Student: How does a binder grip a surface where exposed hydrophobic and aromatic side chains lie beside charged, polar loops? That is the problem at this site on a DUF3850 domain-containing protein from Enterococcus.

The target sequence is: MTHELKILPVYFEAVVNERKQFEIRKNDRDFQVGDQLILKEWNKDGFTGKSCQSEITYITDYLQKNGYVVLSIRVGELENEKL

The starting minibinder, our first baseline, is: DKLVEKAAKEVAKLAKKLERNGDNGVEGLKKVMKAIHDAADKMSKKQKKAFVYALKKEMKGVPAFGDLAFWAAIQFFDDDEELEEFEEEMDYNQ

A model of the two together, with the target as the first chain:
């Protein structure tokens, strides 16, 4: 399963540089280990055209409330989408 | 409030150390979440809300864990308007 998620530029940069290896998201999309996350860089002006493919490697609800989960991710290839 | 500001700085210090040492996945995240949780256990409801904003400020230098301010808002805010205002900068709801 592939999920597309918005991500702010500062966190996008951290993920693509492997300085951030998780995402905290509401589990309203039935995330499963092995699913792909396409993280699309986005700000108030819209999508920047950059995206990053990643794979969910682990899911936990440790200390979470209100249906949120922590997704451990492994970054794949950086994608540049033209805008 | 000095208690709140001190706690936020200590959390940020931990987060910076973890980021620098490559403990930047779920294991590191659990440590920072626990530190936030344990600090907040000593706080009033009003102090917890101030703590969220202090965390947002202090965590700007730690991109790996900067979204923990939003996580803290989820934990400590009861008001959807407060959360929505804070969420505008974080944008984790897609």

Tutor: It has to cover the greasy parts without stranding polar groups. All structures here are modeled, so every effect on binding is a prediction, not a measurement.

Student: The first step makes two binder substitutions, L29M and A64D. L29 rests on the target's F22, I24 and V70, and A64 on its K20. What happens?

Tutor: The pair is predicted to be damaging. M29 loses the target's I24, while D64 trades K20 for a salt bridge with R19. The charge pair may not repay the lost packing, but either substitution could be responsible.

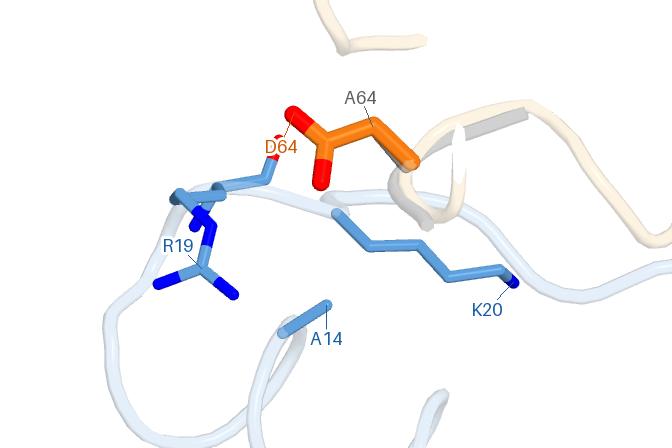
A64D near target A14, R19 and K20, with the old side chain gray, the new one orange and target residues blue. The close-ups each come from a single predicted structure, whose polar contacts are dashed; the text follows the consensus of the predictions, so the two can differ.

Student: What about A64D with D23V and F65M? Binder D23 has no lasting contact, and F65 lies against target F22.

Tutor: This too is predicted to be damaging. V23 stays unengaged, M65 keeps target F22, and D64 again pairs with R19. As before, binder N24 loses its hydrogen bond to the target's E18 backbone, hinting that aspartate disturbs the neighboring loop.

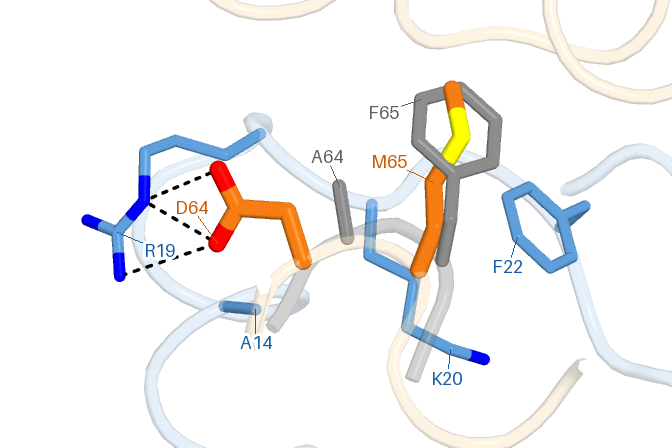
A64D and F65M near target A14, R19, K20 and F22.

Student: Next come G25M, Y92L and Q94W. G25 grazes target Q21 and F22, Y92 contacts Y11 and R25, and Q94 hydrogen-bonds to R25 and R29.

Tutor: They are predicted to be damaging. M25 settles on target Q21 and F22, and L92 on L8 and Y11, but W94 hardly engages. The terminal hydrogen bonds vanish, as does binder N24's backbone bond with target Q21. Added grease apparently fails to replace those polar links.

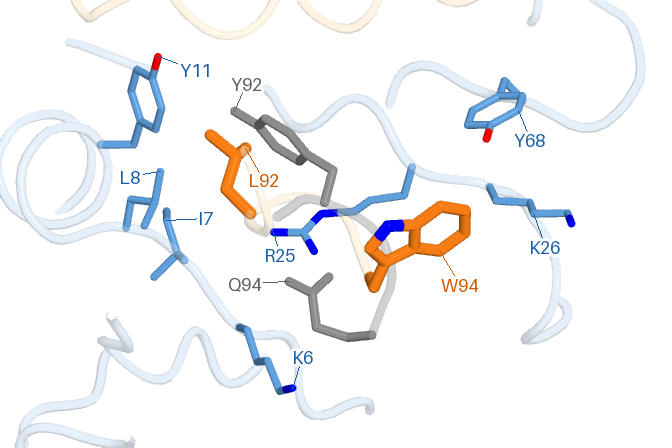
Q94W and Y92L near target L8, Y11, R25, K26 and Y68.

Student: And G66D, I74L and F76W, in the binder's fourth helix? G66's backbone hydrogen-bonds to target Y11, I74 meets N66 and Y68, and F76 has no steady partner.

Tutor: This step is predicted to be advantageous and becomes the baseline. D66 both hydrogen-bonds to and leans on target Y11, L74 lies against K65 and Y68, and W76 stays off the target. Binder L68 also gains target F22. Better seating of the helix is plausible, though no single substitution can take the credit.

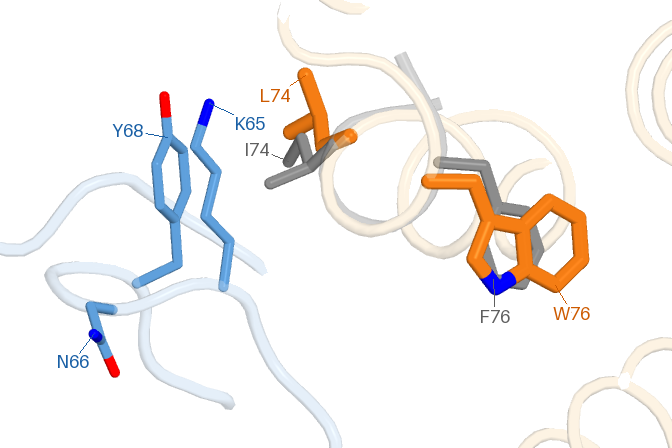
I74L and F76W near target K65, N66 and Y68.

Student: What of N24T alone? That loop asparagine hydrogen-bonds to the target backbone at E18, R19 and Q21.

Tutor: It is predicted to be tolerated, with no clear change, so the baseline stays. T24 gives up target E18, keeps the R19 and Q21 backbone bonds, and adds another bond to Q21. It looks like an even exchange.

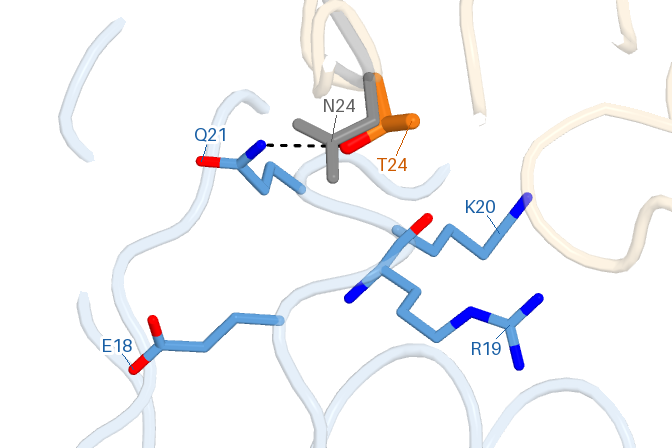
N24T near target E18, R19, K20 and Q21.

Student: Now L29W, A64G and L83K. L29 covers target F22, I24 and V70, A64 packs and hydrogen-bonds with K20, and L83 has no stable contact.

Tutor: The set is predicted to be severely damaging. W29 reaches further, adding target Y62 and Q64, but binder M33 loses target L63. G64 only brushes the surface, and K83 has no partner. Tryptophan may crowd the patch, or glycine may loosen the loop.

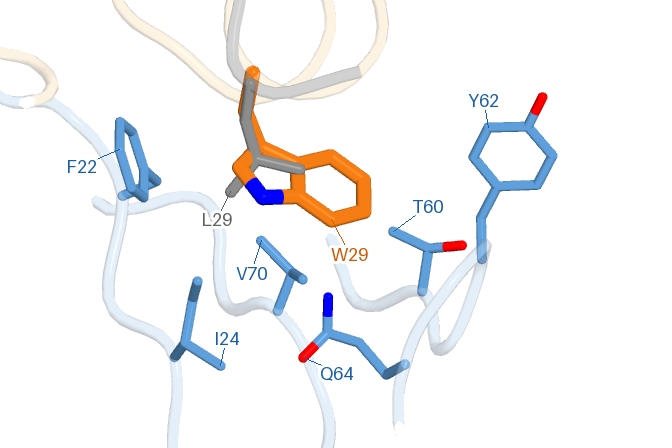
L29W near target F22, I24, T60, Y62, Q64 and V70.

Student: How do D67S and W71Y fare? D67 touches target Y11 and forms a salt bridge with K20, while W71 sits on I24 and Y68.

Tutor: Together they are predicted to be advantageous, and both join the baseline. Y71 keeps that packing and adds a hydrogen bond to the target's I24 backbone, as suits a ring with a hydroxyl. S67 makes only glancing contact, while binder P63 gains target Y11. The salt bridge seems dispensable, perhaps because exposed charges are already comfortable in water.

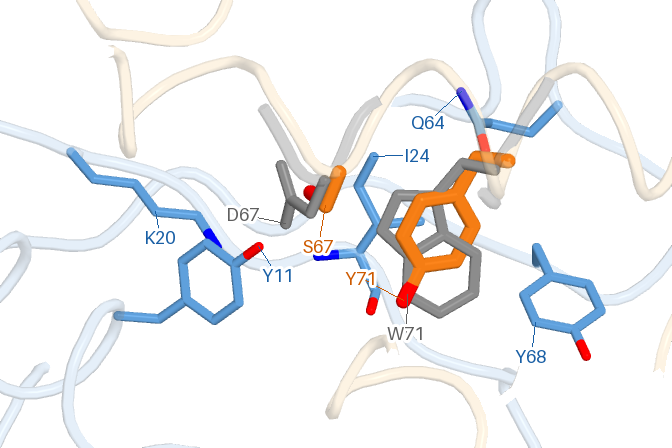
W71Y and D67S near target Y11, K20, I24, Q64 and Y68.

Student: Then L68D by itself, where the leucine rests on target F22?

Tutor: That is predicted to be severely damaging. D68 leaves target F22 and scarcely reaches Y11, and binder D66 and Y71 lose their side-chain hydrogen bonds. A carboxylate is costly to bury against a phenyl ring, which probably forces the helix to shift.

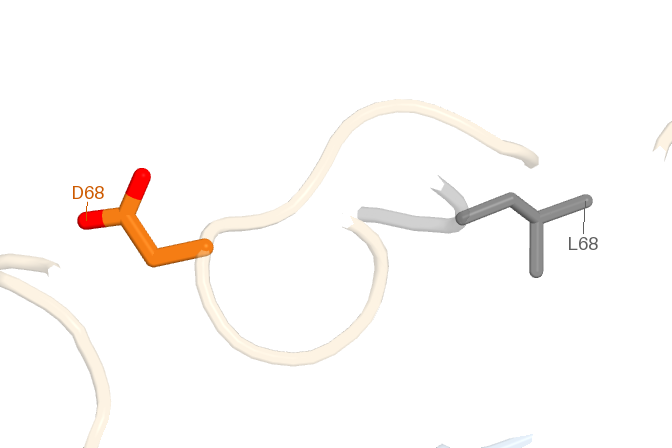
L68D, with the old binder laid onto the new pose and no target residue near enough to draw.

Student: And L74R? The leucine lies against target K65 and Y68.

Tutor: Arginine is predicted to be damaging. It keeps both neighbors, but binder Y71 loses target Y68 and its bond to I24. A positive charge beside a lysine may unsettle this stretch of helix.

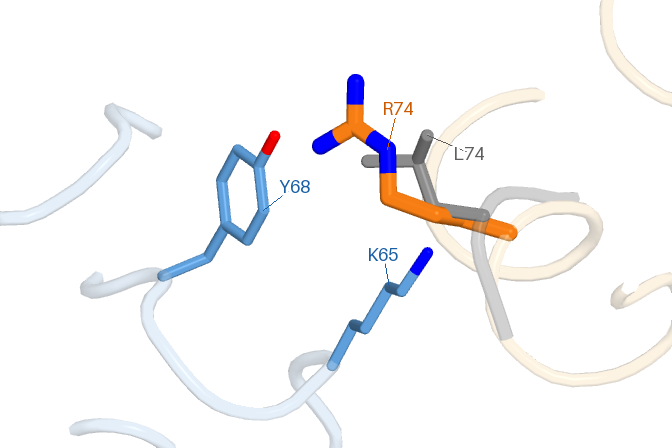
L74R near target K65 and Y68.

Student: Suppose N24T, A64D and F65M come together. N24 bonds to the target's E18, R19 and Q21 backbone, A64 touches K20, and F65 touches F22.

Tutor: The combination is predicted to be severely damaging. T24 bonds as it did earlier, D64 rests on target R19 and K20, and M65 keeps F22. However, binder E19 loses its salt bridge to target R19, and binder P63 leaves Y11 and A14. Since N24T alone is tolerated, suspicion falls on the other two.

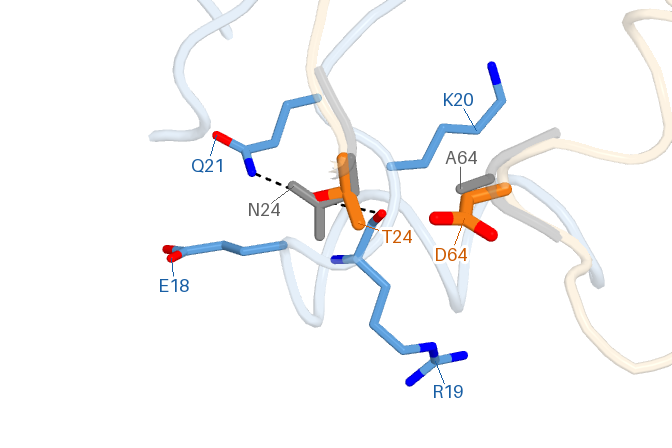
N24T and A64D near target E18, R19, K20 and Q21.

Student: What about A64M and F65Y, at those same contacts with target K20 and F22?

Tutor: They are predicted to be damaging. M64 spans target R19 and K20, and Y65 stays on F22, but binder L68 loses that ring. Extra bulk in the loop may displace the leucine.

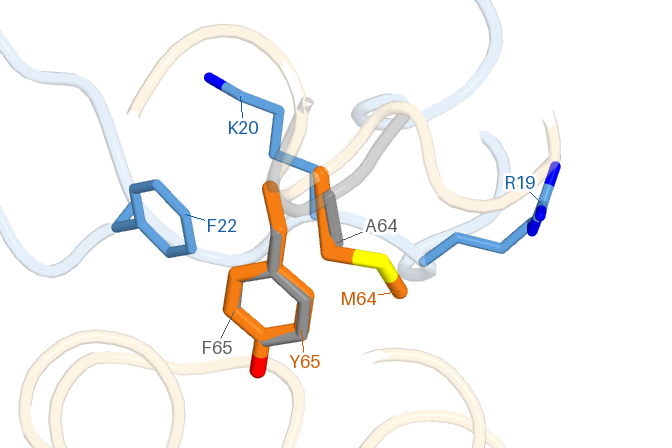
A64M and F65Y near target R19, K20 and F22.

Student: Next is A64D with L74M. The alanine touches target K20, and the leucine K65 and Y68.

Tutor: This pairing is predicted to be severely damaging. M74 keeps both partners and D64 forms a salt bridge with target R19, yet binder P63 loses R19 and binder L68 loses F22. Again, a charge pair seems to come at the expense of nearby packing.

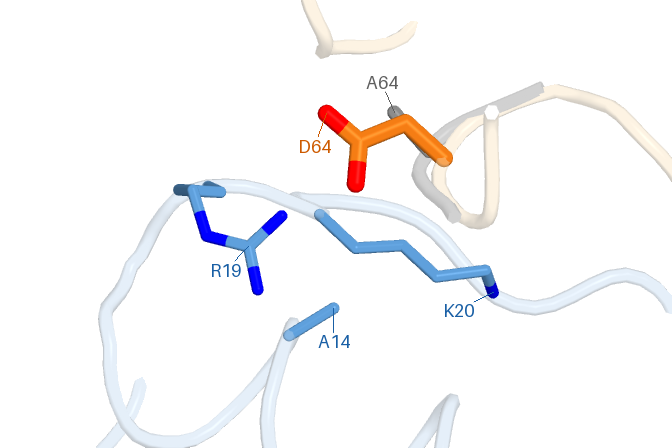
A64D near target A14, R19 and K20.

Student: And A64D with N93D? Besides A64's contact with target K20, N93 just brushes K6.

Tutor: These are also predicted to be severely damaging. D64 moves onto target R19 without a salt bridge, and D93 only skims K6 and R25. The contacts do little to explain so large a drop.

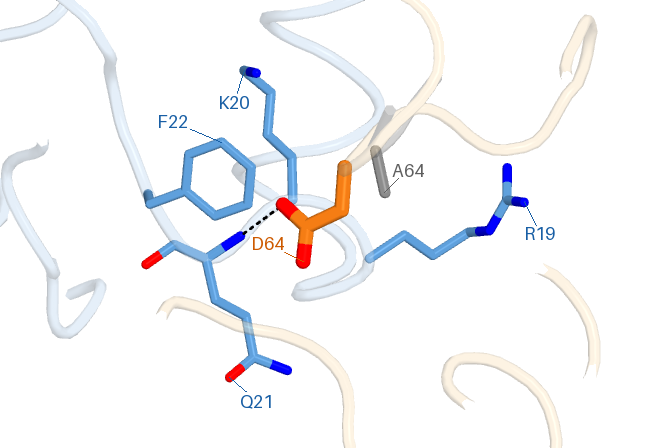
A64D near target R19, K20, Q21 and F22.

Student: What does N24T alone do on the present baseline, where N24 still bonds to target E18, R19 and Q21?

Tutor: Here it is predicted to be advantageous, and it is carried forward. T24 makes the same bonds as before, but binder K56 and S67 now hydrogen-bond to target Y11, and binder Q94 pairs with the L8 backbone. Its earlier neutrality suggests that any benefit depends on the surrounding design, here including S67 and Y71.

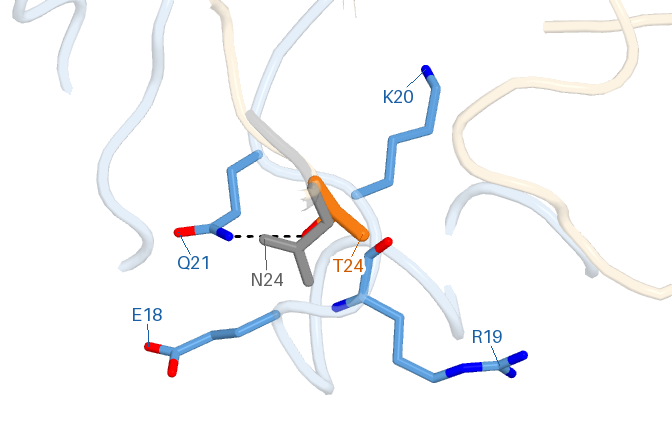
N24T near target E18, R19, K20 and Q21.

Student: Consider D23V, D41N and D66G. Binder D23 and D41 lack steady contacts, while D66 packs and hydrogen-bonds with target Y11.

Tutor: The trio is predicted to be damaging. V23 and N41 remain unengaged, G66 barely reaches target Y11, and binder K56 and P63 lose it too. That suggests D66 helps organize this region, though it is not changed alone.

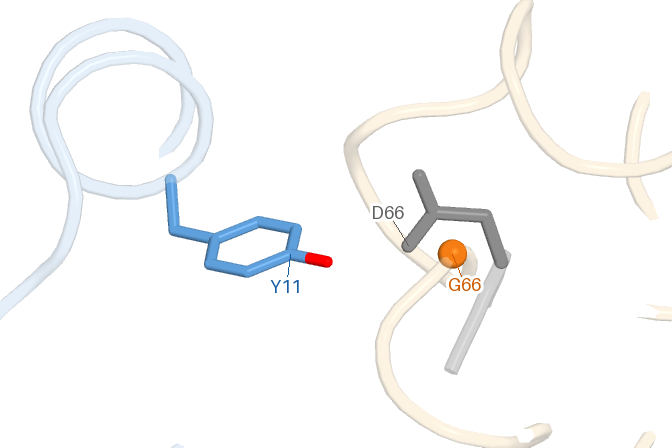
D66G near target Y11.

Student: How about K30L, S67D and Q94Y? K30 rests on target Y62, S67 hydrogen-bonds to Y11, and Q94 bonds to L8 and R25.

Tutor: This step is predicted to be severely damaging. L30 adds target L63, which binder H37 loses. D67 regains the salt bridge to target K20 but lacks the Y11 hydrogen bond, and Y94 gives up both terminal bonds. Those lost polar links may outweigh the gains.

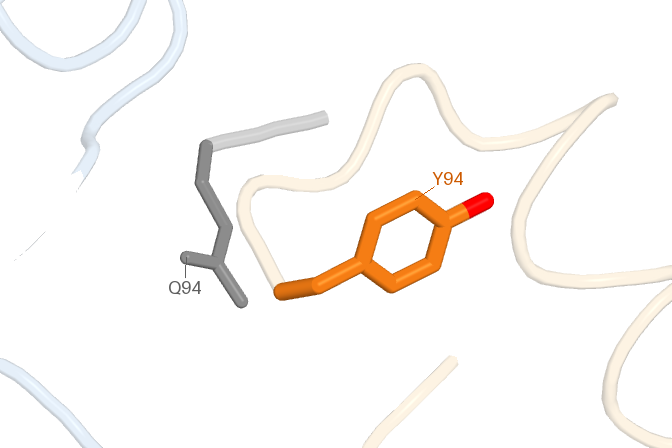
Q94Y, with the old binder laid onto the new pose and no target residue near enough to draw.

Student: Which design comes out best overall?

Tutor: The one carrying N24T, G66D, D67S, W71Y, I74L and F76W. It is predicted to be far better than the start, with a confidently modeled interface.

Its sequence is: DKLVEKAAKEVAKLAKKLERNGDTGVEGLKKVMKAIHDAADKMSKKQKKAFVYALKKEMKGVPAFDSLAFYAALQWFDDDEELEEFEEEMDYNQ

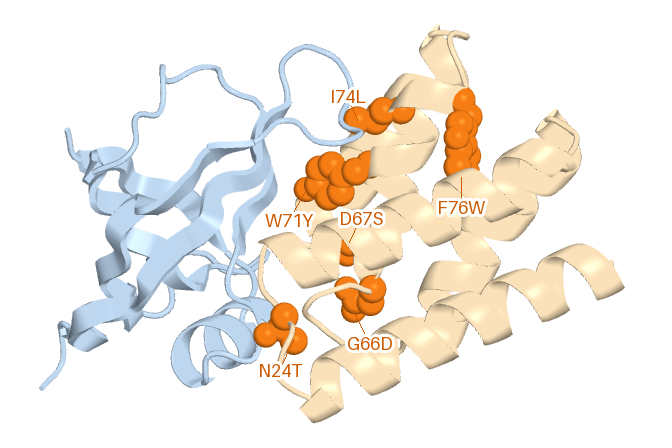
The final complex, with the target pale blue, the binder pale orange and side chains that differ from the start as orange spheres.

Student: So what does this target want from a binder?

Tutor: The predictions favor hydrophobic cover for target F22, I24 and V70, supplied by binder L29, F65 and L68. Beside it, they favor tyrosine at binder 71, bonding to the target's I24 backbone, and leucine at 74 against target K65 and Y68. At the rim they favor hydrogen bonders: binder T24 for target R19 and Q21, binder K56, D66 and S67 for Y11, and binder Q94 for L8 and R25.

They argue most directly against aspartate at binder 68 and arginine at 74. Evidence from combined substitutions also favors keeping alanine at 64 and avoiding aromatics at 29 and 94. A salt bridge to target R19 or K20 is not worth pursuing if it disturbs the packing and hydrogen bonds around it.